Client: The target is a DUF5615 family PIN-like protein from Actinomycetota: MRLLLDANLSPRVAESLRDAGFDAVHVSDLDLLTASDDEIFDRAAEDGLVVVTADSDFGALLTMRRTKSPSVVHLRHVAELVAEVHTDLLVANLPQIAENLNRGAIVSLSPTRLAIRDLPIG

The starting minibinder is: DEREYPNPYFLMYLFLKKLKKQGVSKEEQRKIIKEFAKILLRYAEKEGKESQNLTEENIKKFLEFHIDN

In silico complex, binder last:
């Protein structure tokens, strides 16, 4: 499982995830920093990456495409929180959701909730 | 309306980080976190909410990943 962190998350989160033993890259590592959401989605589907984002736009793309990939981790209610909290939230929950993400899922993840939906949605 | 409660694995992880910082042994970390997870599970059952996220299987995965590895 390889994670692709969207531009709305700090590159420090990807770095910290790697330090914690996860395979993670940021869109800036792949020269995708200015890429559209569609371009990020296409790259993630091609390379088998799991998109990690704080933006709701990827849920809409999954609904429209009705595909089984890419999987998405949607961090919710985290806009006021620092990168360390984003990292802790991911580290704490990724082991529990890894099998779902490998099969195709969208996961909503916040400090107060964890919700898993199998792809396709819509 | 639905009552919200903390994400069980996030809360468990924050508690575990505290135990590690205090130098608690892995054996005691496992016992303490497992007991805490059982309390969270009982709370979910008492409120009449089925938690698909907090299962015995997922608690075991949490302990194995964050303590045993």
């Amino acid at each position: 499982m390889r994670l692709l962190l969207d531009a709305n998350l700090s590159p420090r989160v990807a770095e910290s995830l790697r330090d914690a033993g996860f395979d993670a890259v940021h869109v800036s590592d792949l020269d995708l920093l200015t890429a559209s959401d569609d371009e990020i989605f296409d790259r993630a589907a091609e390379d088998g990456l799991v998109v990690v984002t704080a933006d709701s736009d990827f849920g809409a793309l999954l609904t429209m495409r009705r595909t089984k990939s890419p999987s998405v981790v949607h961090l919710r209610h985290v806009a006021e929180l620092v990168a360390e909290v984003h990292t802790d939230l991911l580290v704490a929950n990724l082991p529990q959701i890894a099998e779902n993400l490998n099969r195709g899922a969208i996961v909503s993840l916040s400090p107060t909730r964890l919700a898993i939906r199998d792809l396709p949605i819509g | 309306d639905e009552r919200e409660y903390p994400n069980p694995y996030f809360l468990m992880y924050l508690f575990l980080k505290k135990l590690k910082k205090q130098g608690v042994s892995k054996e005691e970390q496992r016992k303490i976190i497992k007991e805490f997870a059982k309390i969270l599970l009982r709370y979910a059952e008492k409120e009449g909410k089925e938690s698909q996220n907090l299962t015995e299987e997922n608690i075991k995965k949490f302990l194995e990943f964050h303590i045993d590895n």

Consultant: All structures and effects here are computed, by comparing predicted interfaces, and none is measured.

Client: The first trial makes D1S and Y5V in the binder. Asp1 has no steady contact, and Tyr5 grazes the target's Thr112.

Consultant: The predicted effect is positive, so this becomes the template, the design that further substitutions build on. Ser1 brushes the target's Ile116, while Val5 packs against its Leu114 and forms a backbone hydrogen bond there. Valine favors extended backbones, which may suit this strand, though either substitution could contribute.

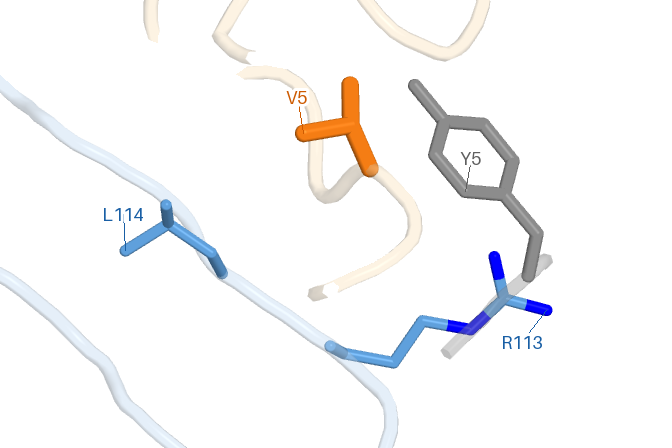
Y5V near the target's Arg113 and Leu114, with the old binder overlaid on the new pose, the old side chain gray, the new orange and the target blue. Dashes in these pictures mark polar contacts in a single prediction; the text counts only contacts that most of the models share.

Client: What about Y9N with K49Y? Tyr9, in the first helix, rests on the target's Gln96, and Lys49 has no stable partner.

Consultant: The pair is predicted to be tolerated, and the template stays. Asn9 hydrogen-bonds to the target's Asn93 and Gln96, and Tyr49 finds no partner. The binder's Asn7 loses contacts, perhaps offsetting the gain.

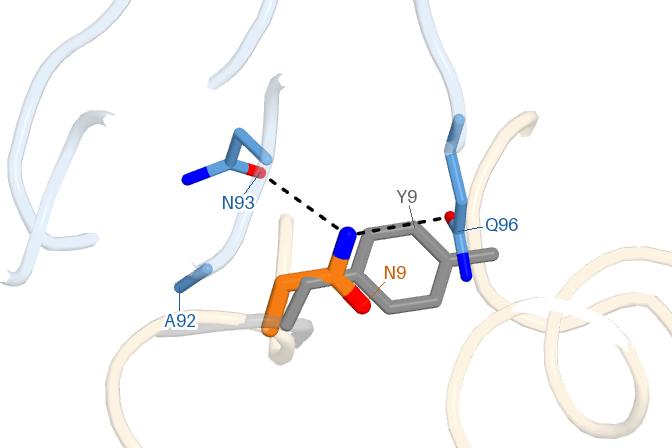
Y9N with the target's Ala92, Asn93 and Gln96.

Client: And E4D, Y9D and H66N? Glu4 forms a salt bridge with the target's Arg76, Tyr9 meets its Gln96, and His66 packs and hydrogen-bonds at its Val91.

Consultant: These are predicted to be very damaging. Asp4 pairs with the target's Arg113 instead, Asp9 hydrogen-bonds to Gln96, and Asn66 hardly reaches Val91. The shorter side chains may give up useful reach, but I cannot single one out.

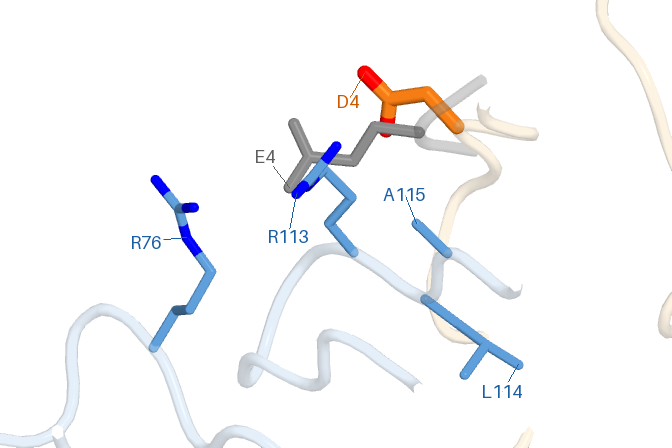
E4D with the target's Arg76, Arg113, Leu114 and Ala115.

Client: Next are E4R, Y9L and F10L. Glu4 and Tyr9 sit as before, and Phe10 lies against the target's Asp88, Leu89 and Pro111.

Consultant: The predicted effect is strongly negative, and no reliable pose emerges. Placing arginine near the target's arginines or removing the aromatic rings could plausibly be responsible.

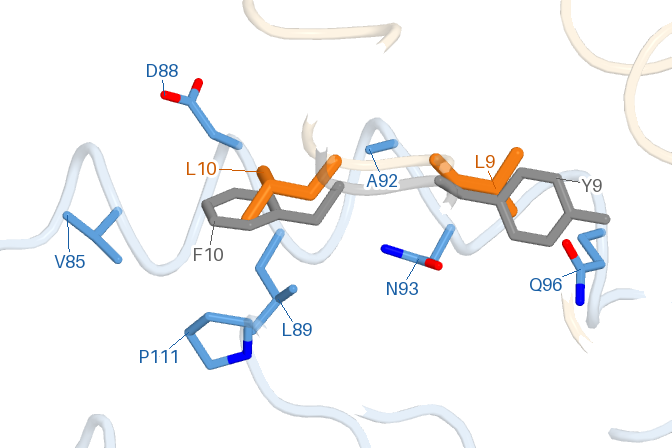
F10L and Y9L with target residues including Asp88, Leu89, Gln96 and Pro111.

Client: How does K17R fare? Lys17 forms salt bridges with the target's Glu84 and Asp88, and packs against the latter.

Consultant: It is predicted to be damaging. Arg17 keeps both bridges but loses the packing, suggesting that shape matters as well as charge.

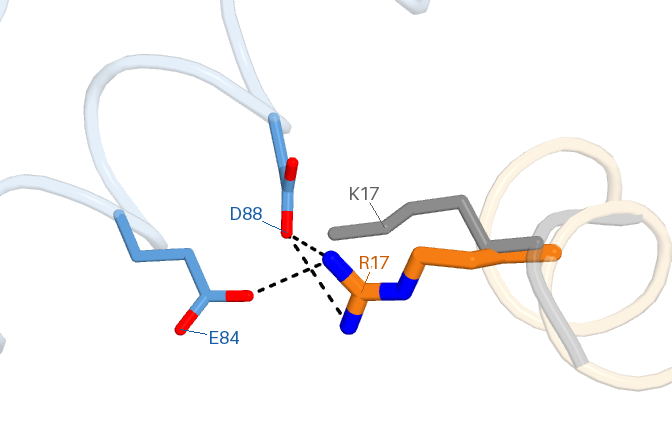
K17R with the target's Glu84 and Asp88.

Client: Now E2Y, Y9N and N53M. Glu2 touches the target's Arg117, Tyr9 its Gln96, and Asn53 its Leu114.

Consultant: Together they are predicted to be advantageous, and all three enter the template. Tyr2 makes a backbone hydrogen bond with the target's Ile116, Asn9 bonds to Ala92 and Asn93, and Met53 packs against Leu114. Longer backbone pairing and a nonpolar neighbor for that leucine may help, though the credit cannot be divided.

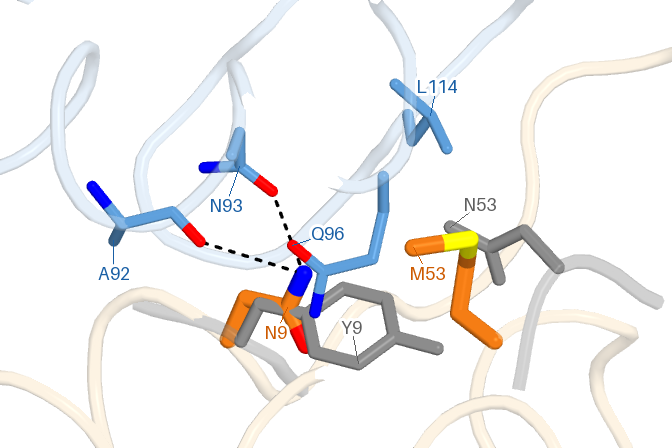
Y9N and N53M with the target's Ala92, Asn93, Gln96 and Leu114.

Client: What does R3L do? Arg3, in the N-terminal loop, only skims the target's Leu114 and Ala115.

Consultant: Its predicted effect is strongly negative. Leu3 is similarly peripheral, yet the binder's Glu4 and Asn9 lose hydrogen bonds to the target. Arginine may support the loop indirectly, since its own contacts do not explain this.

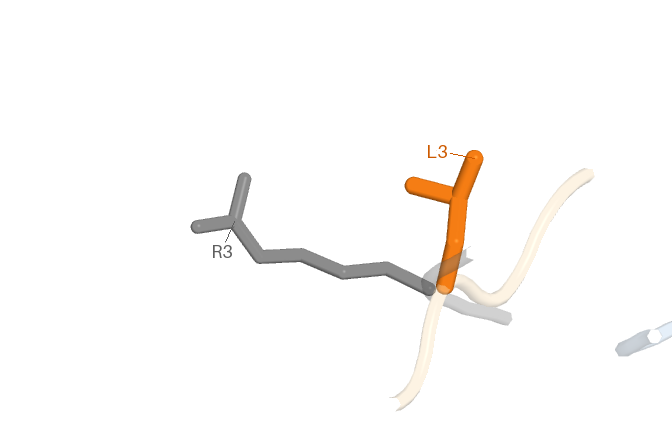
R3L, with no target residue near enough to show.

Client: Consider S1R with F62E. Ser1 lightly touches the target's Ile116 through Asp118, and Phe62, in the third helix, grazes its Ala92 and Gln96.

Consultant: That combination is predicted to be highly damaging. Arg1 brushes only the target's Arg117, and Glu62 hydrogen-bonds to the Gln96 backbone. Like charges meeting at position 1, or a charge replacing a ring at 62, may outweigh that bond.

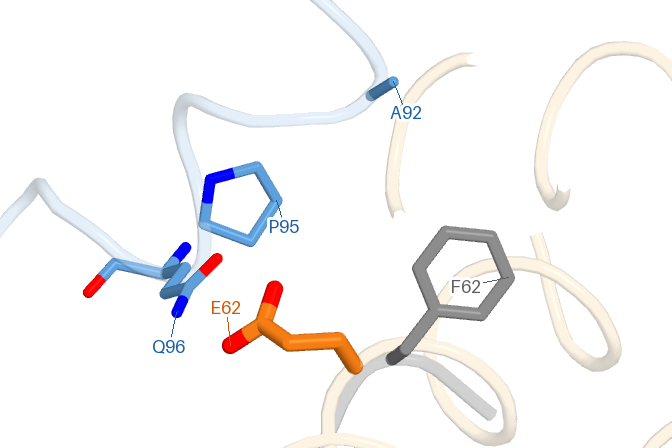
F62E with the target's Ala92, Pro95 and Gln96.

Client: What about F10M, Y13F and F62L? Phe10 covers the target's Asp88, Leu89 and Pro111, Tyr13 its Asp88, Val91 and Ala92, and Phe62 still makes only slight contact.

Consultant: The predicted effect is sharply negative. Met10 and Phe13 keep the same partners, and Leu62 packs against the target's Pro95 and Gln96. The binder's Asn9 and Lys17 each lose a contact, hinting at a poorer fit, but the cause is unclear.

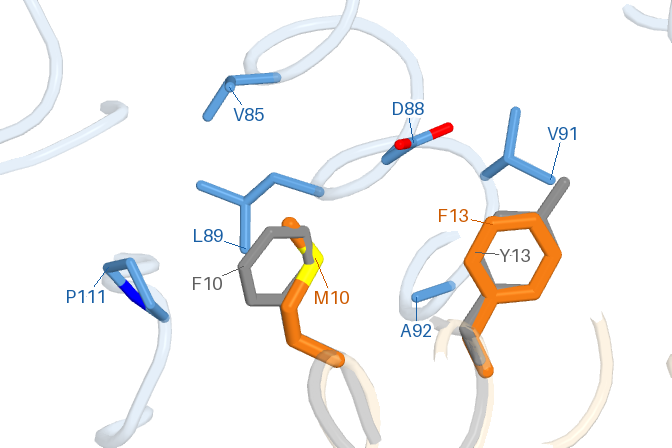
F10M and Y13F with target residues including Asp88, Leu89, Val91, Ala92 and Pro111.

Client: Then N7Q, N9D and N58D? Asn7 hydrogen-bonds to the target's Asn93 and Thr112, Asn9 to its Ala92 and Asn93, and Asn58 just reaches its Gln96.

Consultant: They are predicted to be severely damaging, leaving no dependable pose. Glutamine may be too long for the bonding at position 7, and aspartate lacks asparagine's side-chain hydrogen-bond donor. Any of the three could matter.

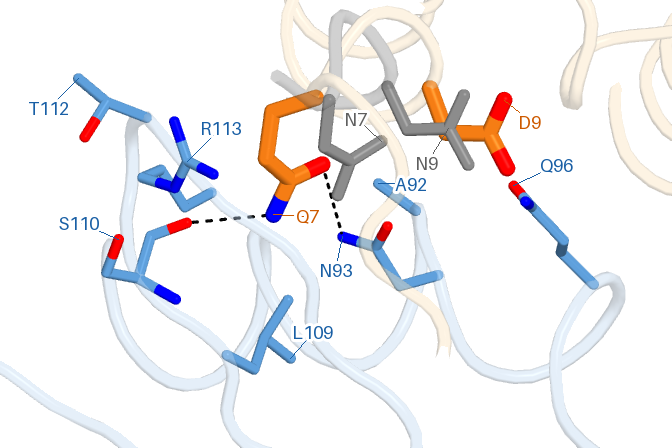
N7Q and N9D with target residues including Ala92, Asn93, Gln96 and Thr112.

Client: How about Y2W and L14R? Tyr2 pairs through its backbone with the target's Ile116, and Leu14 rests on its Asp88.

Consultant: The predicted effect is neutral, so neither is kept. Trp2 retains the backbone bond and adds packing against the target's Leu114 and Ile116, while Arg14 still touches Asp88. Both sites seem to have some latitude.

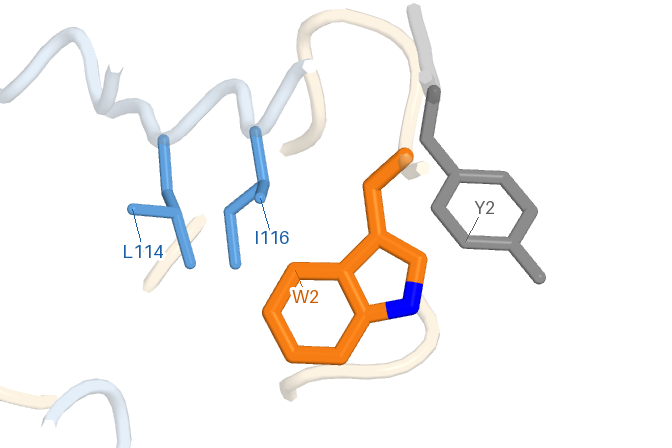
Y2W with the target's Leu114 and Ile116.

Client: And H66V? His66, near the binder's C-terminus, lies against the target's Val91 and Ala92.

Consultant: This substitution is predicted to be very damaging. Val66 holds no steady contact, probably because it is too short to reach that helix.

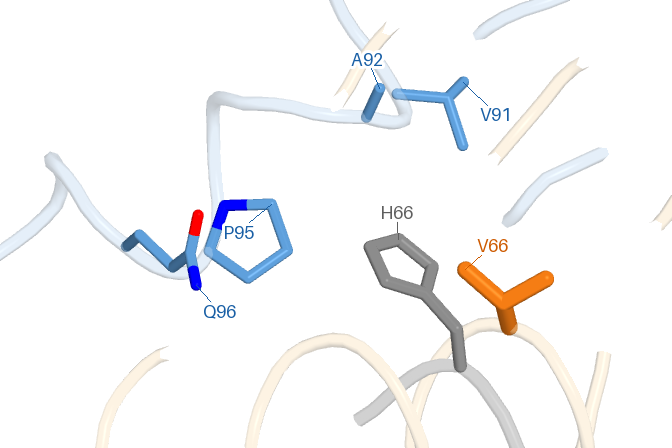
H66V with the target's Val91, Ala92, Pro95 and Gln96.

Client: Take N9Y with K17R. Asn9 bonds to the target's Ala92 and Asn93, and Lys17 bridges its Glu84 and Asp88.

Consultant: Here the predicted effect is negative. Tyr9 trades those hydrogen bonds for packing against the target's Gln96, and Arg17 again bridges without packing. K17R was unfavorable alone, so the tyrosine's share is uncertain.

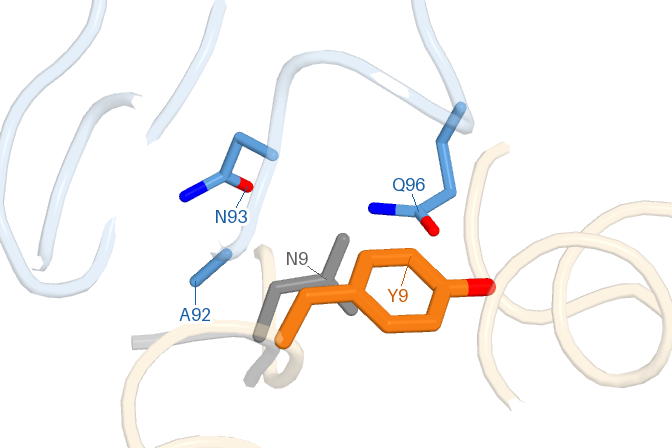
N9Y with the target's Ala92, Asn93 and Gln96.

Client: What of N9K and F10I? Asn9 has those same bonds, and Phe10 contacts the target's Asp88, Leu89 and Pro111.

Consultant: The pair is predicted to be strongly damaging. Lys9 lies against the target's Ala92 and Gln96 without hydrogen bonds, and Ile10 keeps phenylalanine's partners. The missing bonds, or a branched side chain fitting less well than a flat ring, could explain it.

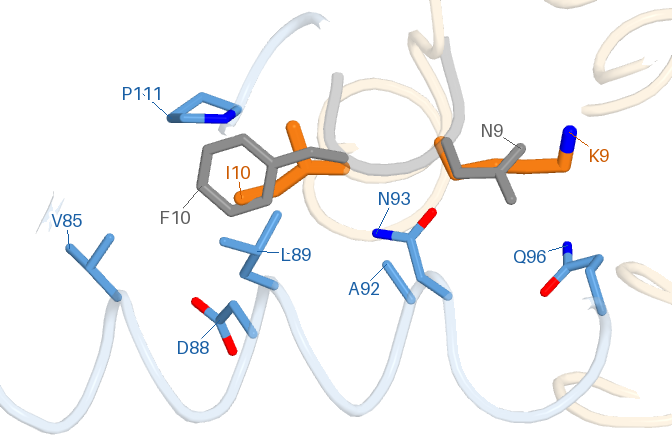
F10I and N9K with target residues including Asp88, Leu89, Ala92, Asn93 and Pro111.

Client: How does N58M do? Asn58, in the third helix, makes only glancing contact with the target's Gln96.

Consultant: It is predicted to be advantageous and joins the template. Met58 packs against the target's Leu114 and gains a backbone hydrogen bond with Gln96, while the binder's Glu47 now bridges to the target's Arg113. A long, flexible, nonpolar side chain probably suits that leucine.

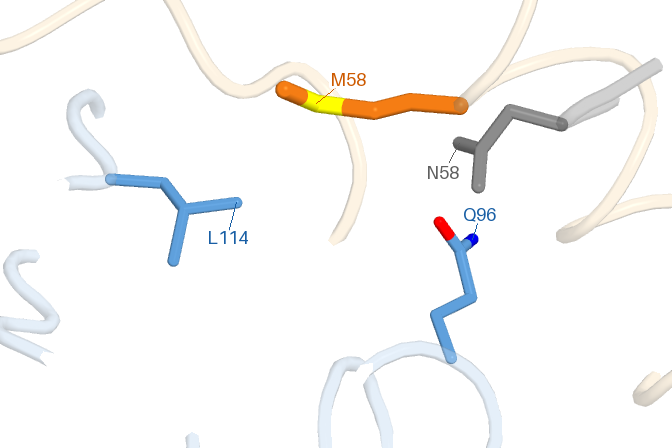
N58M with the target's Gln96 and Leu114.

Client: Now R3L with R30K. Arg3 skims the target's Leu114 and Ala115, and Arg30, in the second helix, has no lasting contact.

Consultant: The predicted effect is markedly negative. Leu3 stays marginal and Lys30 remains without a partner. Given its earlier result alone, R3L is the likelier cause.

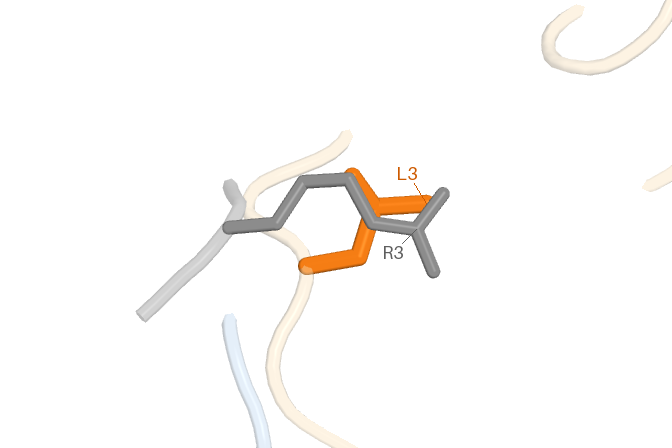
R3L, with no target residue within drawing range.

Client: And R3L with K18E? Arg3 sits as before, and Lys18 has no steady partner on the target.

Consultant: These are predicted to be very damaging. Leu3 now packs and backbone-bonds with the target's Ile116, and Glu18 makes no stable contact. However, the binder's Glu4 and Glu47 lose their salt bridges to the target's Arg76 and Arg113, suggesting a costly shift of the loop.

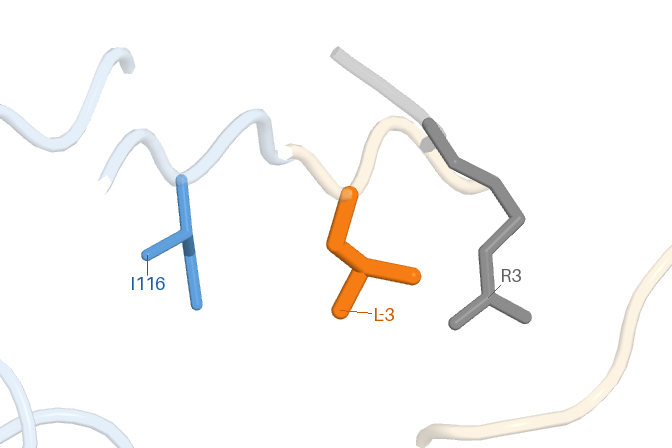
R3L beside the target's Ile116, with the old binder overlaid on the new pose.

Client: Which design comes out best?

Consultant: The template carrying D1S, E2Y, Y5V, Y9N, N53M and N58M. Its modelled interface is confident, and it is predicted to be far better than the start: SYREVPNPNFLMYLFLKKLKKQGVSKEEQRKIIKEFAKILLRYAEKEGKESQMLTEEMIKKFLEFHIDN

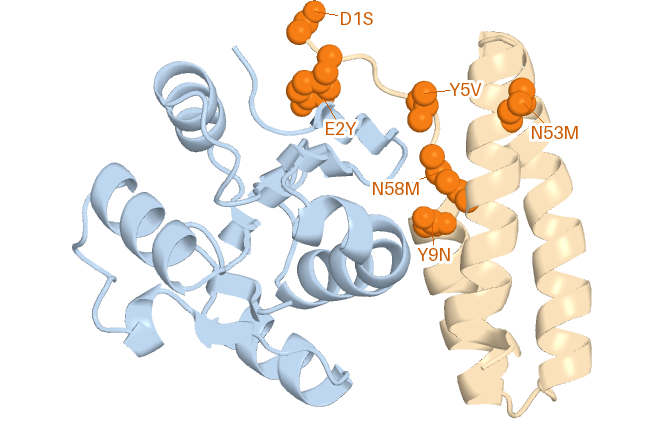
The final complex, with the target pale blue, the binder pale orange and the changed side chains as orange spheres.

Client: So what does this target want from a binder?

Consultant: The predictions favor an extended N-terminal loop along the target's strand around Leu114, with an aromatic residue at binder position 2, valine at 5 and asparagine at 7. They favor the binder's Glu4 and Glu47 facing the target's Arg76 and Arg113, and methionine at 58 reaching its Leu114.

Against the target's helical surface, they favor a small, neutral hydrogen-bonding residue at 9, the rings of Phe10 and Tyr13, lysine at 17 for the acidic pair, and histidine at 66. The preferences at 2, 4, 5, 7, 9, 10 and 13 are less certain, because those positions changed only alongside others.

The clearest things to avoid are leucine in place of Arg3, arginine at 17 and valine at 66. Every combination that removes Phe10 or Phe62 is also predicted to be very damaging, even when the replacement touches as many target residues.